User: The target is a putative 3-methyladenine DNA glycosylase from Bacillota: MRDTVTVARDLIGKYICHTVNEQQLICRITETEAYTGVLDKACHAYGNRRTNRTEALYLSGGHAYVFLIYGMYYCMNIVTEPQNTPCAVLLRGCEPISPLETLSQNRYKKSYNELNSYQKKNFSNGPGKLAKALAITKNQNKMSLLQNDFFLFEKENDTPPHICVSARINIDYAEEYALKPWRFFEAQ

The starting design is a 63-residue minibinder: MPSEPVSTFVSSTARLWRRASSPEERREVERTLRLLEGMRIIDINGRPIGSASAAEVLAALRR

Computed backbone of the complex, before any changes:
Amino acid sequence: MRDTVTVARDLIGKYICHTVNEQQLICRITETEAYTGVLDKACHAYGNRRTNRTEALYLSGGHAYVFLIYGMYYCMNIVTEPQNTPCAVLLRGCEPISPLETLSQNRYKKSYNELNSYQKKNFSNGPGKLAKALAITKNQNKMSLLQNDFFLFEKENDTPPHICVSARINIDYAEEYALKPWRFFEAQ
Amino acid sequence: MPSEPVSTFVSSTARLWRRASSPEERREVERTLRLLEGMRIIDINGRPIGSASAAEVLAALRR
């Protein structure tokens, strides 16, 4: 079992698939953050806080943890580590791959060909944006990512991505953990 | 057993190809099928579970 920080880095350039209405919604992961469990002041399980909401984090690695932020959007996380070690990787950004029309209808309620350049650039470069494009909601919470309709994949012979590292975003409340280099993203 | 998700995914996508009602829809689904060529399903640790072969993709397109 690879540690959470390693998983977060290694997911850059991999793909996620969610099948909805017999359509395979595919995005390529371009930005992640690692949340390292009970000692991490930015993690929902900080201090071993096990609640109905955080229960998903305590599943074995490879399950989704999906939550809604106060009427704004869903955040998609992938649980890592063995059962009862509540660590996860947040998906913060991805590239829309296929089918572009369905992803666009999910994201913008518009045909892909009607999108302007700003909308195409900002299609799924945020956690709520990518969850909307992929039709990820509470229904995926606690689902295994080894389902026929919900899984990760890689492409044979893909060019390795150029990975950049930084501190995680919008976690100033996490004190010394705000400085940890646990955000990974693809450079162009 | 390890390749069941791949076979299901290829078959599901091929069904969408056959039901596509416009040339644009058909091209989009065909691009999805070609994306599956060389695809390797992985677990969270990056361990491959199964893969789509060129033969599987071609068979699905010919239906």

Where does it sit on the target?

Model: The binder's first strand pairs with the target strand carrying L152 and E154, and the following loop reaches toward target M1, R2 and V7. Binder helix 1 lies against target Q24, I26 and N148, while helix 2 runs past target I97 to L100. Every structure and outcome here is computed, with no binding measurement behind it.

User: What does G38R/I49P do?

Model: By the model, this variant is far less likely to bind, so the starting design remains the running best. Binder G38, in a loop, originally shares a backbone hydrogen bond with target E156, and I49, in strand 2, grazes target L146. The variant cannot be placed reliably, so its contacts are unknown. Losing glycine's flexibility or putting proline in a strand could each distort the binder.

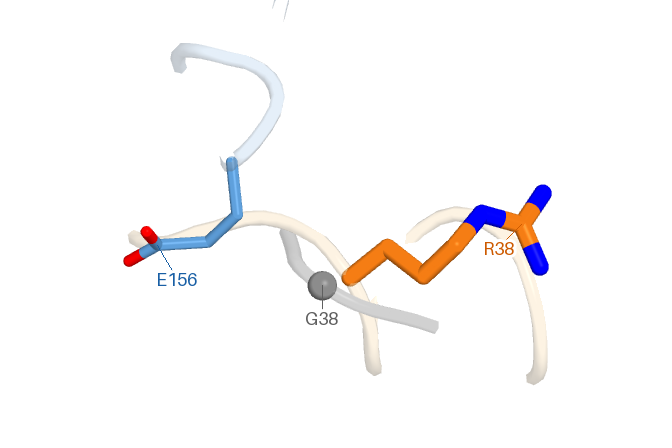
G38R beside target E156, with the old side chain in gray, the new one in orange and the target in blue. In every panel, a dashed line is a polar contact in that particular model; the text counts only contacts that most of the models share.

User: What about N45H?

Model: Binding becomes more likely in the prediction, and N45H enters the running best. Histidine keeps this loop position's contact with target M1 and its hydrogen bonds to target R2. It also rests against R2 and hydrogen-bonds to the backbone of target T80, so the ring may help by bridging two separate stretches of the target.

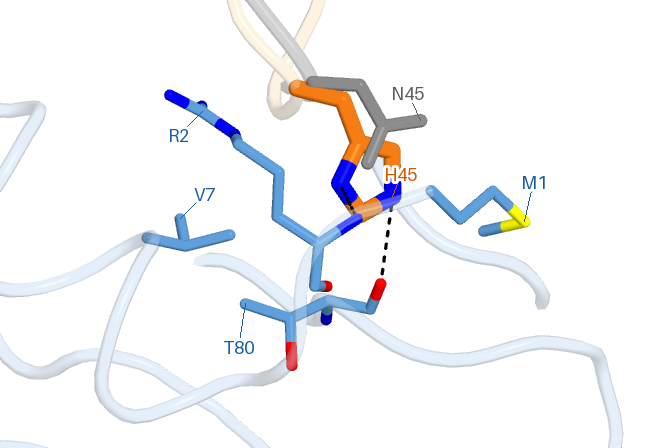
N45H with target M1, R2, V7 and T80.

User: And P5T?

Model: The modelled chance of binding is about the same, so proline stays. In helix 1, P5 lies against target N148. Threonine adds hydrogen bonds to N148 and contact with target F151, but binder T8 loses its own bond to N148, which may even out the exchange.

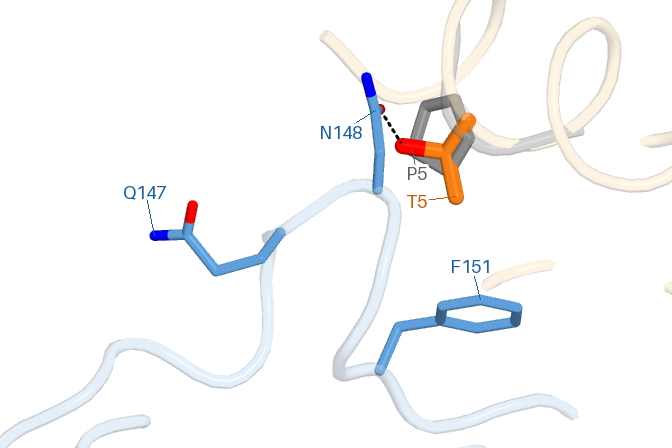
P5T near target Q147, N148 and F151.

User: How does S12L fare?

Model: The model finds it more likely to bind, making it the running best. Serine in helix 1 only brushes target Q24, whereas leucine lies against both E22 and Q24, plausibly covering the carbon portions of these polar side chains. Nearby, binder R15 gains a salt bridge to target E22, and the backbone of binder F9 hydrogen-bonds to Q24.

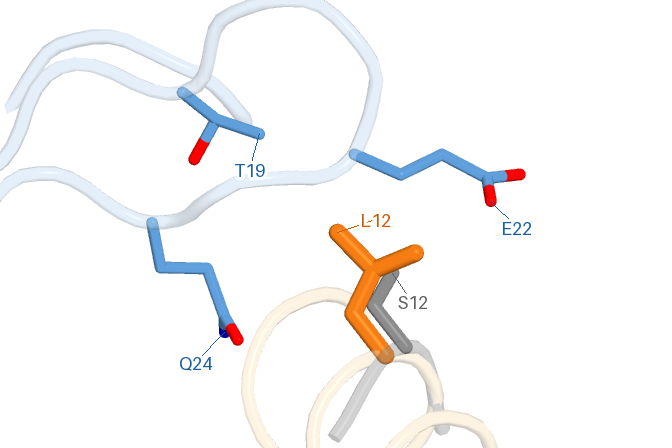
S12L with target T19, E22 and Q24.

User: What happens with L12S/I42F/I44P/H45N?

Model: This combination is predicted to be much less likely to bind and is dropped. Returning to S12 and N45 gives up the packing on target E22 and the bond to target T80. In strand 1, F42 keeps isoleucine's contacts and adds target L11. In the loop, P44 loses the hydrophobic target residues V7, L11 and I78, while touching G62 and L152. The losses could all matter, and no single mutation can be blamed.

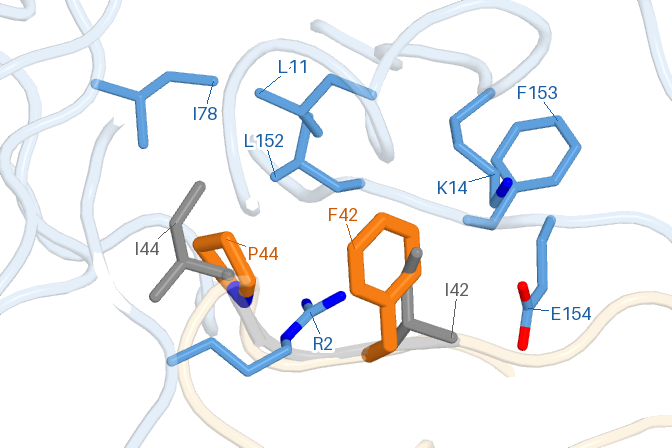
I42F and I44P among target R2, L11, K14, I78 and L152 to E154.

User: And E28D/R34D, in helix 2?

Model: The pair makes binding more likely, by the model, and both are carried forward. The shorter D28 still touches target P99 and hydrogen-bonds to the backbone of L100 and E101, though it no longer packs against L100. D34 keeps arginine's backbone hydrogen bond to target K155. These contacts don't explain the gain, although a negative charge may suit the neighborhood of that lysine better than a positive one.

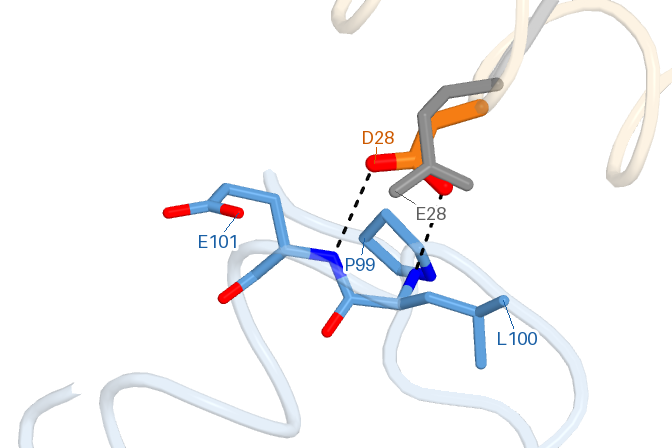
E28D beside target P99, L100 and E101.

User: What comes of L12I/L16K/I42V/I44L?

Model: The predicted likelihood of binding falls, and the running best stands. Binder positions 12 and 16 keep their partners. The smaller V42 loses target K14, L44 trades target L11 and I78 for G61 and T80, and binder H45 loses its bond to T80. This suggests that side-chain shape matters at 42 and 44, though neither mutation is isolated.

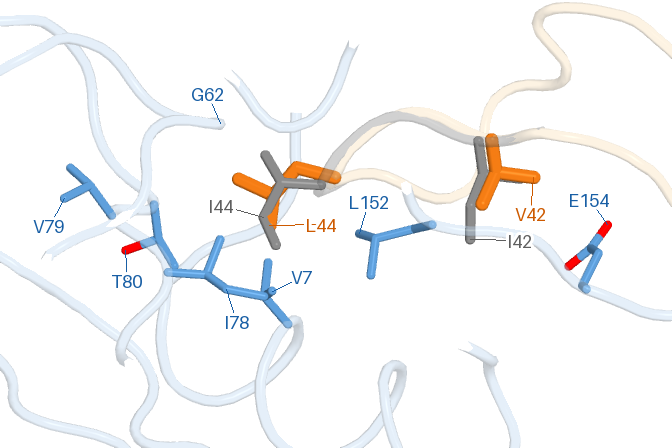
I44L and I42V with target V7, G62, I78, T80, L152 and E154.

User: How about M1S/P5T/T32V/M39L?

Model: This variant is more likely to bind, according to the model, and becomes the running best. At the binder's tip, S1 just reaches target N148, while T5 hydrogen-bonds to N148 and touches target F151. V32 gives up threonine's hydrogen bond to target S98, but its helix 2 neighbors gain contacts, D28 with S98 and R31 with target I97. L39 keeps target F153 and loses F151. P5T alone is neutral in an earlier design, so the credit stays with the group.

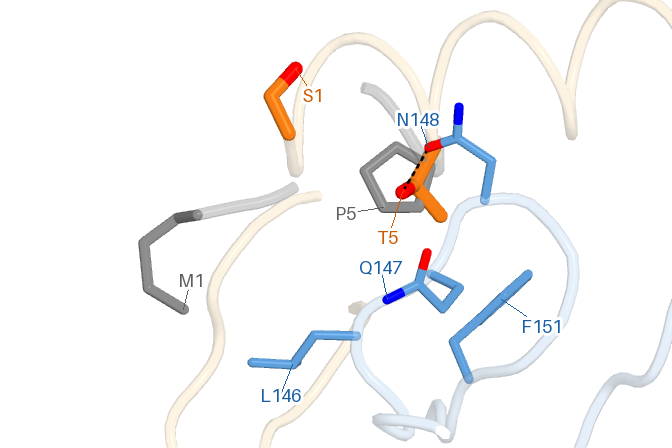
P5T and M1S near target L146, Q147, N148 and F151.

User: What does S21R/V32T give?

Model: It gives a design the model considers less likely to bind, so neither mutation is kept. Binder loop position 21 has no lasting target contact with either residue. T32 regains the bond to target S98, yet binder D28 loses S98 and R31 loses target I97. Valine may let helix 2 settle more favorably, though an indirect effect of R21 is possible.

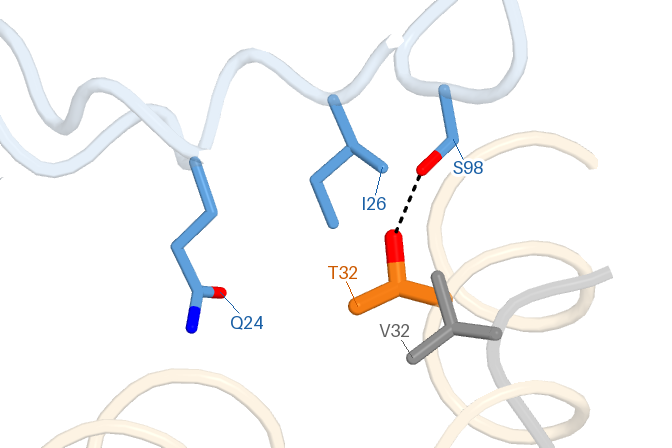
V32T with target Q24, I26 and S98.

User: And T5P/D28E/L39M/I42F?

Model: Binding is far less likely in the model, and the running best is unchanged. P5 loses the hydrogen bonds to target N148, E28 bonds to target S98, and M39 regains target F151. F42 again reaches target L11, while binder L35 and E37 lose their packing and salt bridge with target K155. The first three mutations restore earlier residues, and I42F now appears in two large setbacks, so its bulky ring is a suspect, though an unproven one.

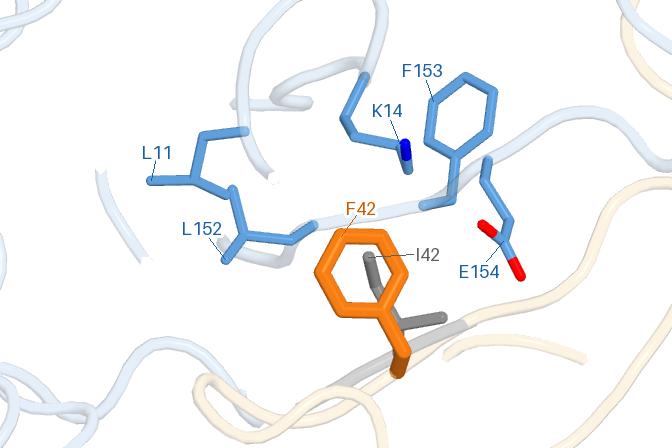
I42F among target L11, K14, L152, F153 and E154.

User: What is the effect of S11E?

Model: It lowers the computed chance of binding, so serine stays. Neither residue at this helix 1 position has a steady target partner, leaving no direct explanation. Elsewhere, binder D34 swaps its salt bridge with target K155 for a backbone hydrogen bond, and helix 2 loses packing against target I97 and S98.

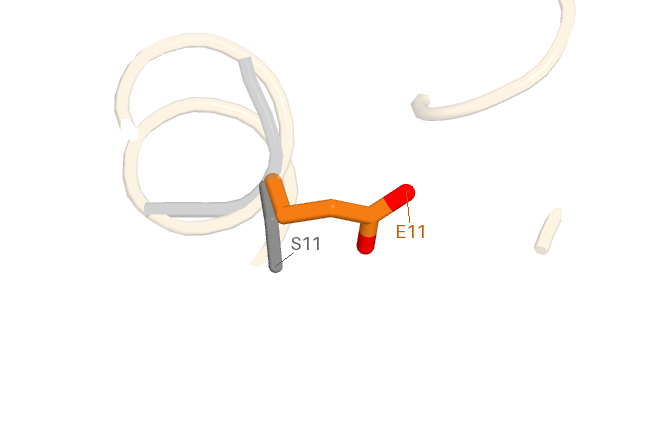
S11E, with no target residue near enough to draw.

User: And E24Q?

Model: The model sees it as about equally likely to bind, and it is not adopted. Binder E24, in helix 2, skims target L100, Y112 and N113. Glutamine settles against Y112, but this peripheral contact seems to add little.

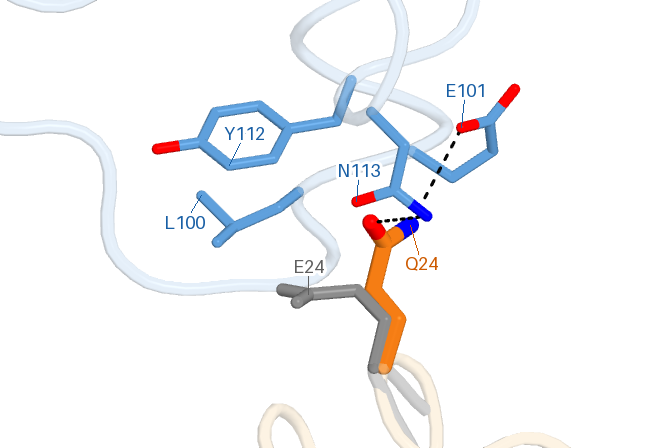
E24Q near target L100, E101, Y112 and N113.

User: What about E4R?

Model: The predicted odds of binding hardly move, so E4 remains. Arginine turns a glancing contact between helix 1 and target N148 into fuller packing, but forms no salt bridge with its new charge.

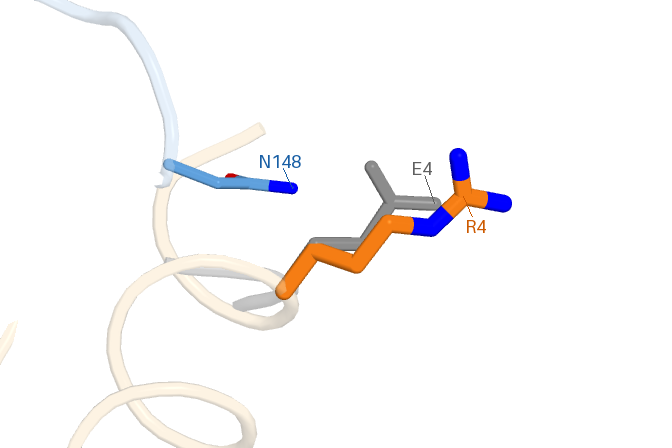
E4R beside target N148.

User: And the two together, E4R/E24Q?

Model: Together they leave the binder less likely to bind, by the model, and are set aside. R4 again meets target N148, while binder Q24 now leans on target L100. Binder R31 loses L100 and its bond to target I97, gaining a salt bridge to target E95, and binder E37 loses its bridge to target K155. That rearrangement may be why two individually neutral mutations carry a cost when combined.

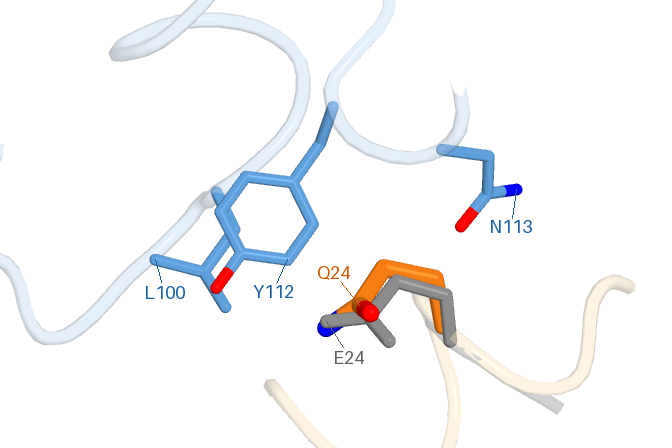
E24Q with target L100, Y112 and N113.

User: How does T5F turn out?

Model: The model makes it much less likely to bind, so threonine is retained. Phenylalanine spreads over target L146, Q147, N148 and F151 but loses the hydrogen bonds to N148. Proline also lacks those bonds and does about as well as threonine in an earlier design, so the ring's bulk is the likelier problem.

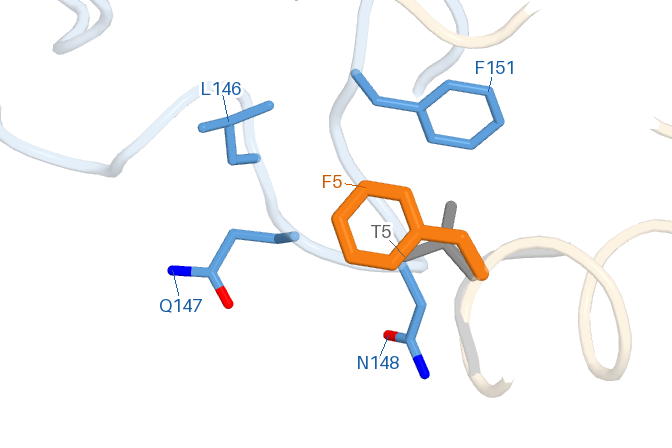
T5F against target L146, Q147, N148 and F151.

User: What happens with E4R/I41V?

Model: This pair is computed to be less likely to bind, and the running best holds. R4 rests on target N148, and V41 in strand 1 still touches target F151, but the binder loses contacts with target I97, S98 and K155. Since E4R alone is neutral, the shorter side chain at 41 probably contributes, by itself or together with R4.

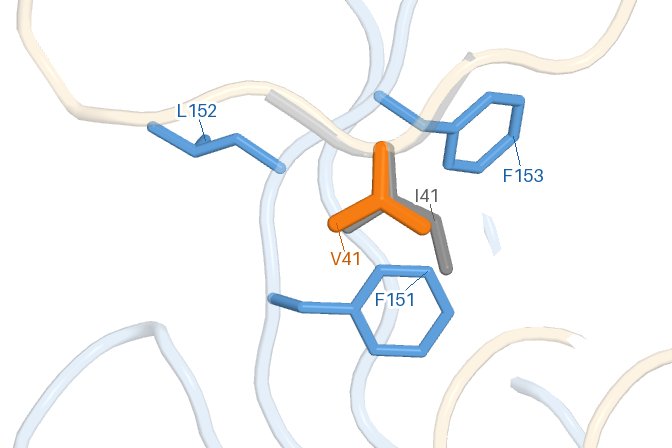
I41V beside target F151, L152 and F153.

User: And I44M?

Model: Methionine makes binding less likely in the prediction, so isoleucine stays. M44 keeps target G62 and T80 and adds G61, but loses V7, I78 and the backbone hydrogen bond to R2. Binder H45 also slips off target M1. Proline, leucine and methionine at 44 all lose target I78, suggesting that isoleucine's particular branched shape fits this hydrophobic patch.

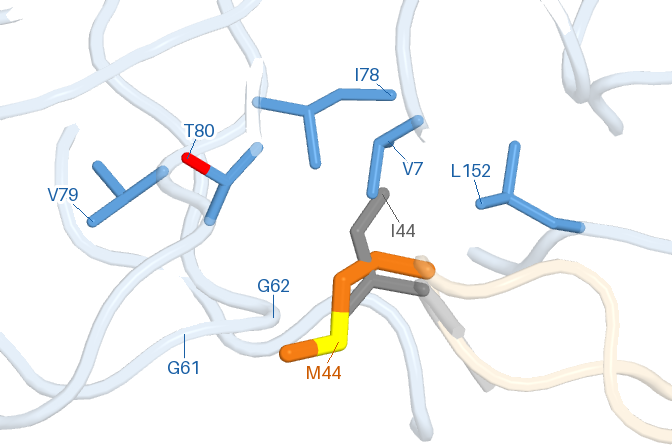
I44M among target V7, G61, G62, I78 and T80.

User: What does E4W/T5G do?

Model: The modelled likelihood of binding drops sharply, and neither mutation is kept. W4 covers target L146, Q147, N148 and F151, while G5 loses threonine's hydrogen bonds and scarcely meets N148. Binder contacts with target K155 and T80 are lost too. Glycine may loosen helix 1, or tryptophan may shift the binder, and this variant cannot separate the two.

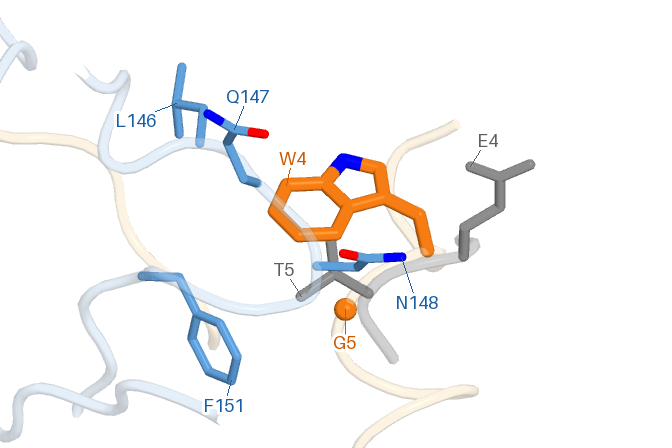
E4W and T5G with target L146, Q147, N148 and F151.

User: Which design is best overall?

Model: It carries M1S/P5T/S12L/E28D/T32V/R34D/M39L/N45H. By the model, it is far more likely to bind than the start, and its interface is predicted with confidence.

Its sequence is: SPSETVSTFVSLTARLWRRASSPEERRDVERVLDLLEGLRIIDIHGRPIGSASAAEVLAALRR

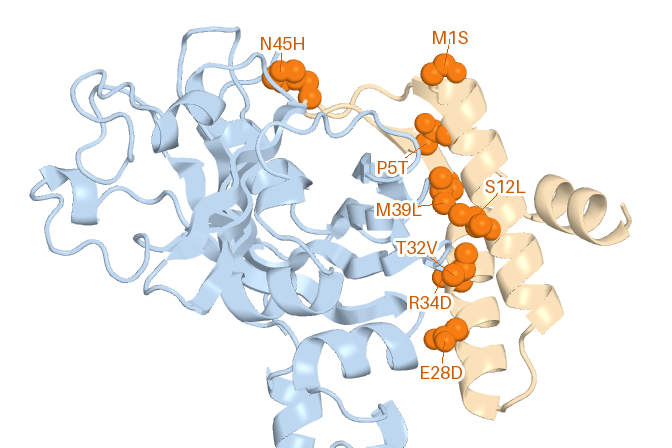
The whole final complex, with the target in pale blue, the binder in pale orange and side chains that differ from the start as orange spheres.

User: So what does this target want from a binder?

Model: The predictions favor a strand paired with target L152 to E154, with binder R40 forming a salt bridge to E154 and hydrophobic L39, I41 and I42 covering target F151 to F153. In the following loop, they favor isoleucine at 44 against target V7 and I78, and histidine at 45 linking target R2 and T80. Single mutations support both loop choices.

On helix 1, leucine is preferred to serine at 12, lying over target E22 and Q24, with binder F9 against target I26 and R15 paired with E22. Position 5 suits a compact residue such as threonine beside target N148. In and just after helix 2, the favored design has D28 bonding to the backbone of target L100, R31 against target I97, valine at 32, and acidic D34 and E37 around target K155, though none of these is tested alone.

The predictions argue against phenylalanine at binder position 5, methionine at 44 and glutamate at 11. With less certainty about the individual cause, they also disfavor resizing I41 or I42, and the pairs G38R/I49P, E4W/T5G and E4R/E24Q. Overall, they favor side chains that fit their own patch while preserving contacts elsewhere, since touching more of the target is not enough.